# Mutating an antibody against nucleoside diphosphate kinase

The starting design was an antibody Fv, a pair of heavy and light variable domains, aimed at a eukaryotic nucleoside diphosphate kinase. Every structure and binding outcome here was computed, not measured.

Target: MANLERTFIAIKPDGVQRGLVGEIIKRFEQKGFRLVAMKFVRASEEHLKQHYIDLKDRPFFPGLVKYMNSGPVVAMVWEGLNVVKTGRVMLGETNPADSKPGTIRGDFCIQVGRNIIHGSDSVKSAEKEISLWFKPEELVDYKPCAHDWVYE

Starting design: VH: EVQLVESGGGVVQPGGSLRLSCVASGFTFSDDHTNWVRQAPGKGLEWVAFVSYDGSKKYYAESVRGRFTISRDDSKNTVFLQMDSLRPEDTAIYYCAKQYVDEKHDIYIPASFHWGQGTLVTVSS VL: QSALTQPASVSGSPGQSITISCTGTTSDVGLLSTISWYQQHPGKAPKAIIFDVSLRPSGISNRFSGSKFGNTASLTISGLQAEDEADYYCAAQGGDYETLFGGGTKVTVL

Co-folded model of the target and the binder:
């Protein structure tokens, strides 16, 4: 039961258009995290307004919703020990110029306005984001055969 | 609404020092980055200094490097600009400018400034 | 090394459209995708009009629009009104968080 923590990871429209979906999935799998759910969608503005509800009063909110609605995204749920914190470390810094080589943004991003990916900042945020983007029945229950080679 | 109030300006001799403050107030706590931008009388805007929302990154314009120090006190929701070795060319209105960032949502909008009212610094010889 | 060049002044009559340019130098490739625009009335603090080339912050009239082509960003004010008379600055920010401002454009409403 110690490995039930989950995070929400979303590949933004720029990450999709740059053909980085496969590489991003590969990095999470190679780390040893379990894929729980994935969907490829064009999110509605209404859905995005709920995703970004905390930002509704910020001056950039309309543009953010419009950008995220501008193309398809890949929404994912990953599970594993400390996956929320480790996922954010794997993404790198929000500004790619500060991101170290070996992180997703450090390897694939140049400009901060095109930082390709989002990951939940906390377990609480992950729970909210997962429930917004996925129904409970869309979360796939399976036993990974390599579990005992990742954890002791 | 978030309001930015600068203070600490005044008249000082060349070689003197001043400490500017920028206090943010309102109903929403901001984790935005903070910049100082100055405007000499009758002139345009000139970027001076930057501090990240958590204080981990600080940058300065070449014209002030080594003389000015930016800092934050999150307990008082205040950003400071310590100005040492002041010169007549430092005479300007100094604005505090918050830059929109939201690390929780992986959002950073370059040069997205929300400005205070400014505080006047006069360095007279 | 880097500079953003704006015309010193632009004028128009009420109801007309005007455009203010902001042109980068050779070292500014990519910075133009970060352009923001600020309006400053005499004696007042600057006010944000456009972020991120074309994003209009909440509360800004749809008479203001931004665009970019090549090494030039543009702010367009349609339906020019007397209260639009002000100084306008473009700004860009690099990955090292330094901000460059254009020299400013004085808009006069005739």
């Amino acid at each position: 039961m110690a490995n039930l923590e989950r995070t929400f990871i979303a590949i933004k429209p720029d990450g999709v258009q740059r053909g980085l979906v496969g590489e991003i999935i590969k990095r999470f799998e190679q780390k040893g995290f379990r894929l729980v759910a994935m969907k490829f969608v064009r999110a509605s503005e209404e859905h995005l307004k709920q995703h970004y509800i905390d930002l509704k009063d910020r001056p950039f909110f309309p543009g953010l919703v419009k950008y995220m609605n501008s193309g398809p995204v890949v929404a994912m749920v990953w599970e594993g020990l400390n996956v929320v914190k480790t996922g954010r470390v794997m993404l790198g810094e929000t500004n790619p110029a500060d991101s170290k080589p070996g992180t997703i943004r450090g390897d694939f991003c140049i400009q901060v306005g095109r930082n390709i990916i989002h990951g939940s900042d906390s377990v609480k945020s992950a729970e909210k984001e997962i429930s917004l983007w996925f129904k409970p029945e869309e979360l796939v229950d399976y036993k990974p055969c390599a579990h005992d080679w990742v954890y002791e | 609404e978030v309001q930015l109030v600068e203070s600490g300006g005044g008249v000082v001799q060349p070689g003197g020092s001043l400490r500017l403050s920028c206090v943010a107030s309102g109903f929403t706590f901001s984790d935005d980055h903070t910049n100082w931008v100055r405007q000499a009388p009758g002139k345009g805007l000139e970027w001076v200094a930057f501090v990240s929302y958590d204080g981990s990154k600080k940058y300065y314009a070449e014209s002030v490097r080594g003389r000015f120090t930016i800092s934050r006190d999150d307990s008082k929701n205040t950003v400071f600009l310590q100005m040492d070795s002041l010169r007549p060319e430092d005479t300007a209105i100094y604005y505090c400018a918050k830059q929109y960032v939201d690390e929780k949502h992986d959002i950073y909008i370059p040069a997205s400034f929300h400005w205070g009212q400014g505080t006047l610094v006069t360095v007279s010889s | 090394q880097s500079a953003l060049t704006q015309p010193a002044s632009v004028s128009g009559s009420p109801g007309q459209s005007i455009t203010i340019s902001c042109t980068g130098t050779t070292s500014d490739v990519g910075l133009l995708s970060t352009i923001s625009w600020y309006q400053q009335h005499p004696g007042k603090a600057p006010k944000a009009i456009i972020f991120d080339v074309s994003l209009r912050p909440s509360g800004i009239s749809n008479r203001f629009s931004g665009s970019k082509f090549g090494n030039t960003a543009s702010l367009t004010i349609s339906g020019l009104q007397a209260e639009d008379e002000a100084d306008y600055y473009c700004a860009a920010q690099g990955g090292d968080y330094e901000t460059l401002f254009g020299g400013g454009t004085k808009v006069t409403v005739l």

Residues are numbered sequentially along each chain, without an antibody numbering scheme.

The heavy chain's CDR-H3 loop dominated the modelled interface. Heavy D106 sat among target K12, R88, R105 and H118, while heavy Y100, I107 and I109 gathered around target F60. Heavy K57 and the light chain's loops added contacts around the edges. Each design was built on, and compared with, the baseline: the best design so far.

## 1. Heavy K104F, light G30D

Heavy K104 formed a salt bridge with target D54 and lay against D121. The backbone of light G30 hydrogen-bonded to target Q111.

The pair was predicted to bind far worse. Heavy F104 still met target D121 but lost the bridge, and light D30 only grazed Q111. An uncharged ring probably suits these acidic neighbours poorly.

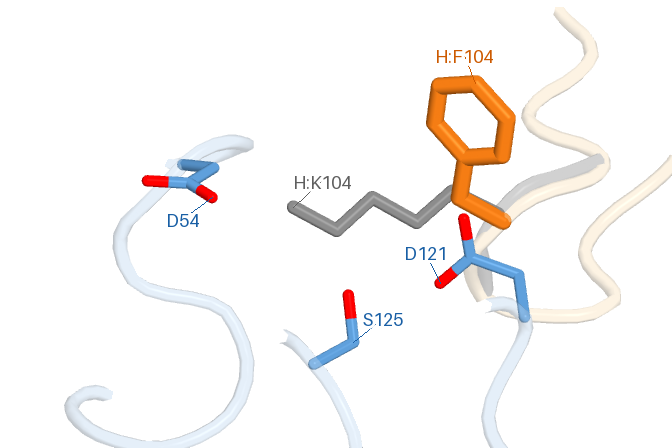
Heavy K104F near target D54 and D121, with the old side chain gray, the new one orange and target residues blue. Throughout, dashed lines are the polar contacts of just the one model drawn; some don't hold up in repeat predictions, and the text doesn't count them.

## 2. Heavy E103Y/H105P

Heavy E103 hydrogen-bonded to target T94 and, through its backbone, R88. Heavy H105 rested against target Y52 and L55.

Predicted affinity decreased sharply. The antibody could not be placed reliably, so contacts offer no explanation, though proline may have distorted the loop.

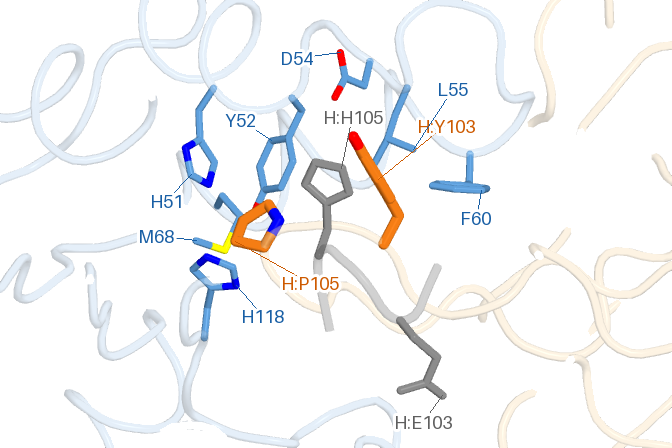
Heavy E103Y/H105P, overlaid on the earlier pose, near target Y52 and L55.

## 3. Heavy I107E/I109R, light P57I

Both heavy isoleucines touched target F60, with I107 also reaching L64. Light P57 brushed target P59.

These mutations were expected to hurt. Heavy E107 gained a salt bridge to target K12 but left F60. Heavy R109 stayed against target F60, and light I57 settled against P59. Putting charges on a greasy patch may have cost more than the bridge repaid.

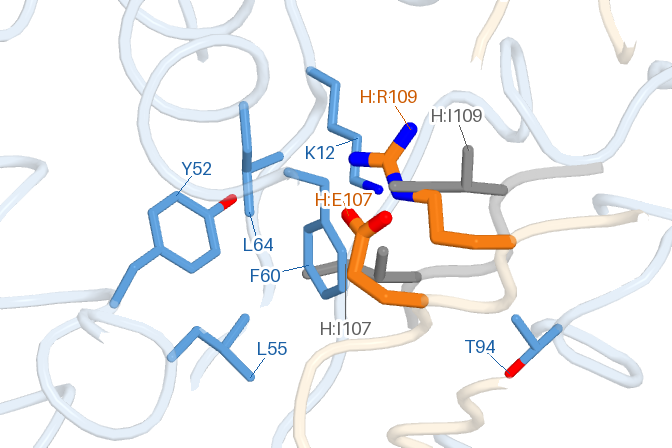
Heavy I107E/I109R near target K12, F60 and L64.

## 4. Heavy D106N, light G30V/Y97Q

Heavy D106 made salt bridges to target R88 and R105. Light G30 bonded to target Q111, and light Y97 to N95 and D98.

The result was a predicted loss. Heavy N106 held the arginines through neutral hydrogen bonds, light V30 lost contact, and light Q97 only skimmed its partners. Weakening these polar contacts, with little new packing in return, may explain it.

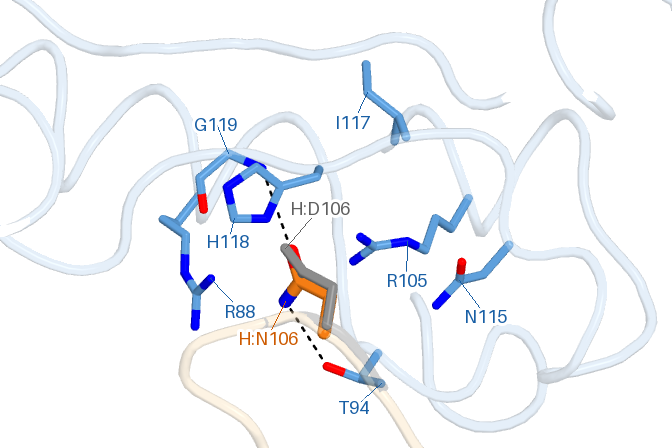
Heavy D106N among target R88, T94 and R105.

## 5. Heavy I109T, light S33G/L55G

Heavy I109 and light L55 both leaned on target F60, while light S33 hydrogen-bonded to Q111.

The combination was predicted to be very damaging. Heavy T109 still touched target F60, but light G55 did not. Light G33 bonded to target Q111 through its backbone, while light G30 lost its bond. Shrinking these side chains together may have loosened the fit.

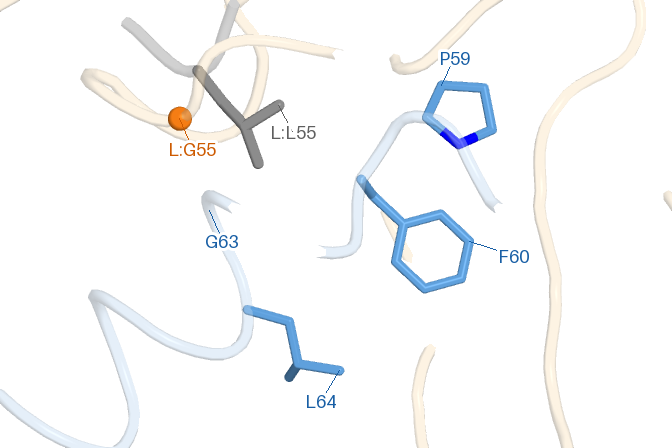
Light L55G beside target F60 and G63.

## 6. Heavy Y100E, light L55I

Heavy Y100 lay against target P59 and F60, and light L55 against F60 and G63.

This design was predicted to bind better and became the baseline. Heavy E100 kept the packing and formed a salt bridge with target R58, which heavy D32 gave up. Heavy V101 added a backbone bond to that arginine, while light I55 made only glancing contact. Better engagement of target R58 is a plausible cause.

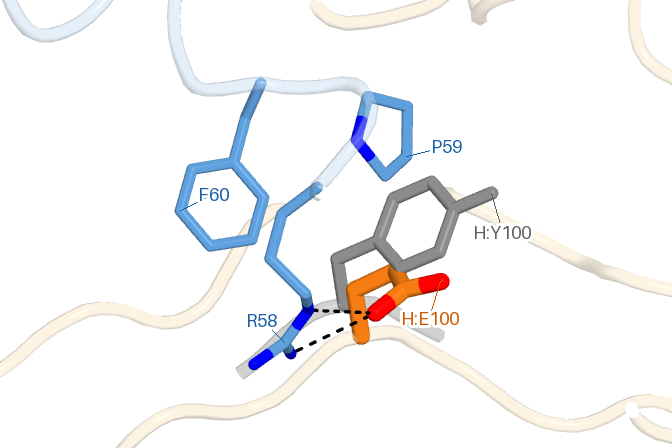
Heavy Y100E beside target R58, P59 and F60.

## 7. Heavy H105Y, light G30S/Q93E

Heavy H105 sat against target Y52 and L55. Light G30 bonded to target Q111, and light Q93 had no lasting contact.

Predicted affinity increased, and all three mutations were carried forward. Heavy Y105 kept its neighbours and added packing and a hydrogen bond with target D54. Light S30 only brushed target Q111, light E93 stayed clear, and light G95 lost its bond to N95. The tyrosine's longer reach seems the likeliest contributor, though it was not tested alone.

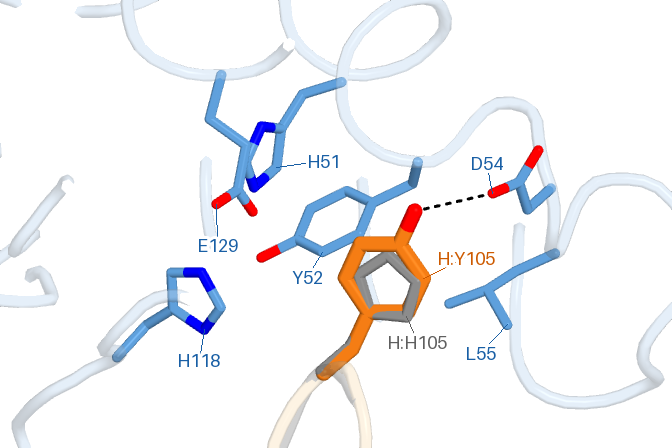
Heavy H105Y beside target Y52, D54 and L55.

## 8. Heavy K57Y/D106Y, light I55S

Heavy K57 formed salt bridges with target E93 and D98, and heavy D106 with R88 and R105. Light I55 grazed target P59 and G63.

The outcome was a predicted gain, making this the baseline. Heavy Y106 hydrogen-bonded to target R88 and nestled against R88, L91, T94, R105, H118 and G119. Heavy Y57 bonded to target E93 and lay against E93 and D98. Light S55 lost contact, and heavy Y105 moved its bond to the backbone of target H51. Broad aromatic packing apparently outweighed the lost salt bridges, which can be worth little when water competes for the charges.

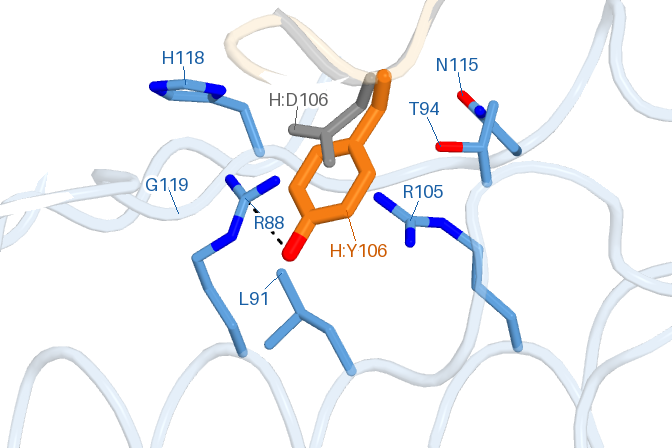
Heavy D106Y among target R88, L91, R105 and H118.

## 9. Heavy Y106K/Y108F, light S33N

Heavy Y106 occupied the pocket by target R88, heavy Y108 touched V112, and light S33 bonded to Q111.

A large predicted loss followed. Heavy K106 put a positive charge near target R88 and packed less widely. Heavy F108 still met target V112, but light N33 lost contact and heavy Y57 lost its bond to E93. Charge repulsion probably contributed.

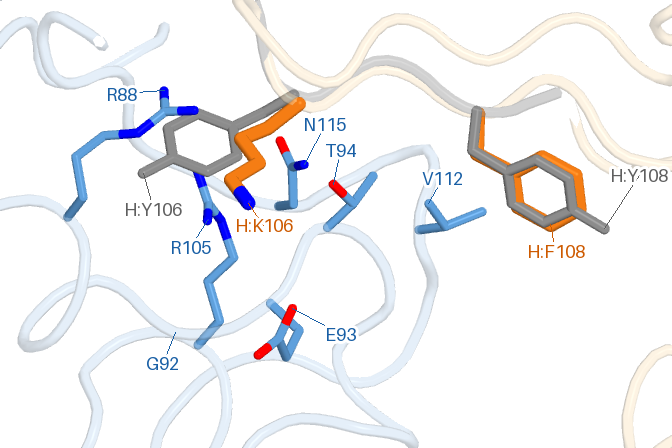
Heavy Y106K/Y108F near target R88, R105 and V112.

## 10. Heavy Y57Q/E103Y

Heavy Y57 bonded to target E93, and heavy E103 to R88 and T94.

The pair was expected to hurt badly. The pose shifted, and neither new residue held steady contact. Both designs containing heavy E103Y fared poorly, hinting that a bulky ring does not fit there.

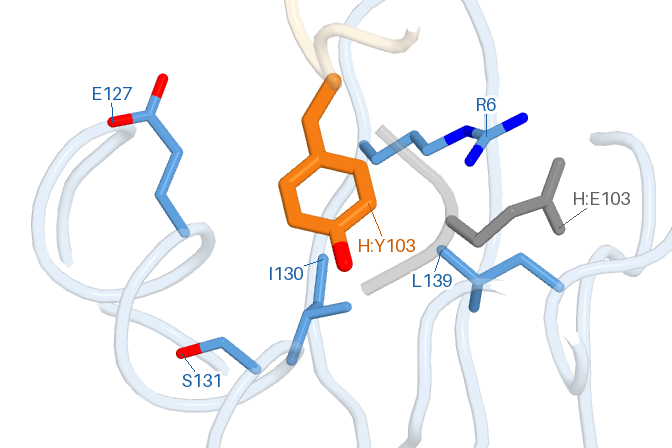
Heavy E103Y, with the old binder overlaid on the new pose, near target R6, E127 and I130.

## 11. Heavy K104G/Y108D

Heavy K104 paired with target D54, and heavy Y108 lay against V112.

Binding was predicted to be much worse, and no dependable pose emerged. Removing the lysine's charge and setting an acid beside a hydrophobic valine are both possible causes.

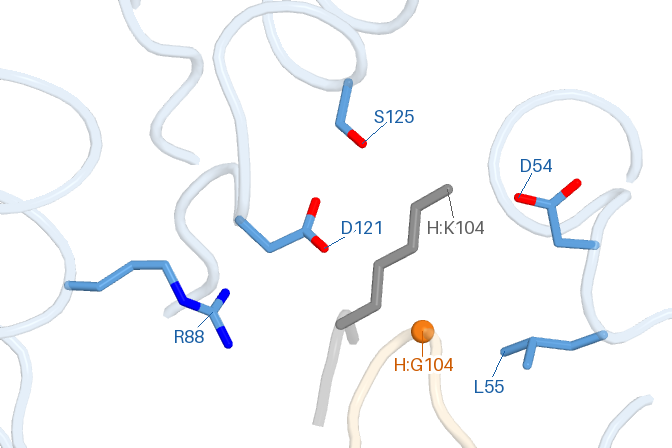
Heavy K104G, overlaid on the earlier pose, near target D54 and D121.

## 12. Heavy D102R/Y106H, light F51V

Heavy D102 touched target L55 and had by now formed a salt bridge with R58. Heavy Y106 filled the pocket by target R88, and light F51, a framework residue, rested on P59 and F60.

Predicted affinity decreased steeply, with the placement left uncertain. Heavy R102 might repel target R58, and both smaller side chains could leave gaps.

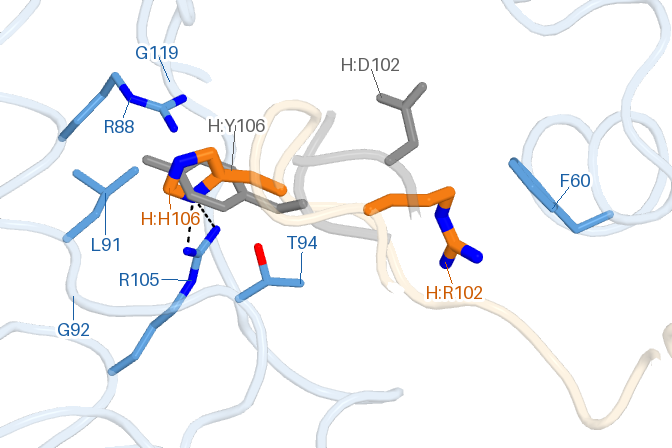
Heavy D102R/Y106H with target F60, R88 and R105.

## 13. Heavy Y105F, light L31H

Heavy Y105 bonded to the backbone of target H51 and touched Y52 and L55. Light L31 had no stable contact.

This pair was predicted to be highly damaging and gave no trustworthy pose. Phenylalanine lacks the hydroxyl for that bond, but the light mutation could also have disturbed its own loop.

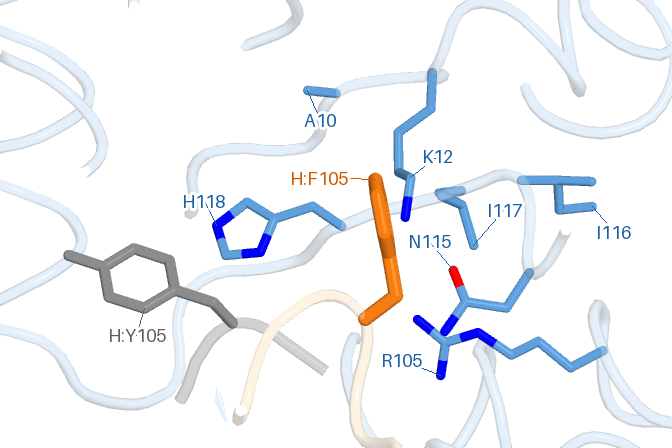
Heavy Y105F, overlaid on the earlier pose, near target K12 and H118.

## 14. Heavy D102Q/Y108M

Heavy D102 paired with target R58, and heavy Y108 covered V112.

The design was predicted to bind far worse. Its placement was too uncertain to interpret, although glutamine cannot form the salt bridge and methionine lacks a flat packing face.

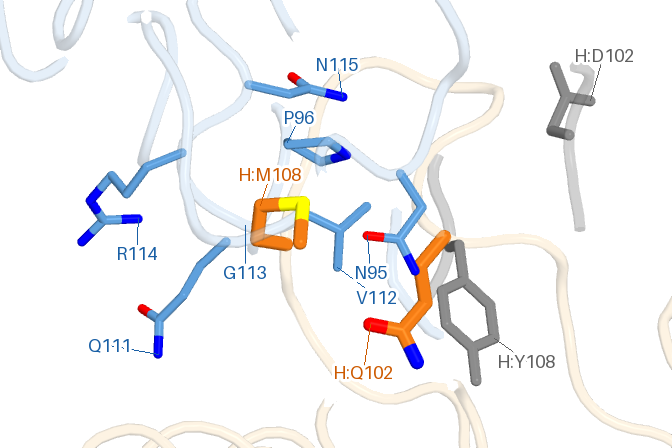
Heavy D102Q/Y108M, overlaid on the earlier pose, near target Q111 and V112.

## 15. Heavy Y57E/Y105L, light S33T

Heavy Y57 bonded to target E93, heavy Y105 to H51, and light S33 to Q111.

Here the predicted loss was large, again without a reliable pose. Heavy E57 would face the acidic target E93 and D98, and heavy L105 has no side-chain hydrogen bond to offer.

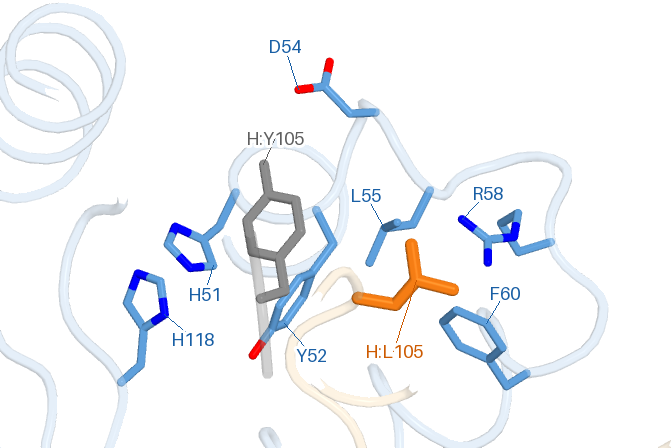
Heavy Y105L, overlaid on the earlier pose, near target H51, Y52 and L55.

## What this target wants

Design 8 was the best overall, with a confidently modelled interface and far better predicted binding than the start. It carried heavy K57Y/Y100E/H105Y/D106Y and light G30S/L55S/Q93E.

Final design: VH: EVQLVESGGGVVQPGGSLRLSCVASGFTFSDDHTNWVRQAPGKGLEWVAFVSYDGSYKYYAESVRGRFTISRDDSKNTVFLQMDSLRPEDTAIYYCAKQEVDEKYYIYIPASFHWGQGTLVTVSS VL: QSALTQPASVSGSPGQSITISCTGTTSDVSLLSTISWYQQHPGKAPKAIIFDVSSRPSGISNRFSGSKFGNTASLTISGLQAEDEADYYCAAEGGDYETLFGGGTKVTVL

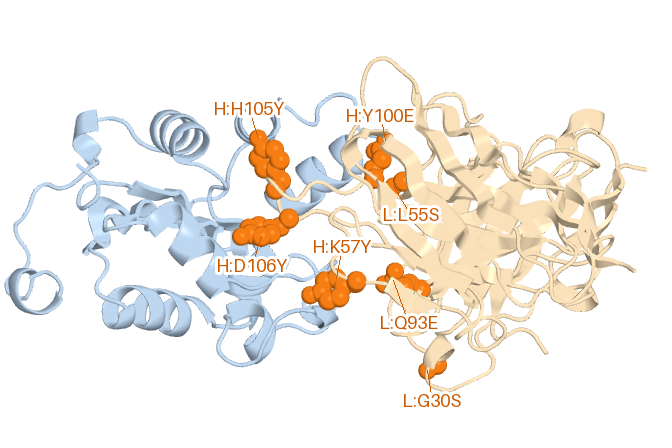
The final complex, with the target pale blue, the binder pale orange and side chains changed from the start as orange spheres.

Mutations always came in groups, so single-position lessons are inferences. The predictions favor a CDR-H3 that matches each patch it crosses: tyrosine at heavy 106 for the pocket by target R88 and R105, tyrosine at heavy 105 beside target H51 and Y52, and acids at heavy 100 and 102 for target R58. They also favor keeping heavy E103 by target T94, heavy K104 by target D54, and heavy I107, Y108 and I109 over the hydrophobic target F60, L64 and V112.

Around the edges, the favored residues are tyrosine at heavy 57 and light 97 near target D98, serine at light 33 for target Q111, and phenylalanine at light 51 against target F60. Light 30 and 55 appear more forgiving.

The predictions argue against placing like charges together, putting charges on hydrophobic patches, introducing proline or glycine in the middle of CDR-H3, and stripping the interface tyrosines of the final design of their rings or hydroxyls.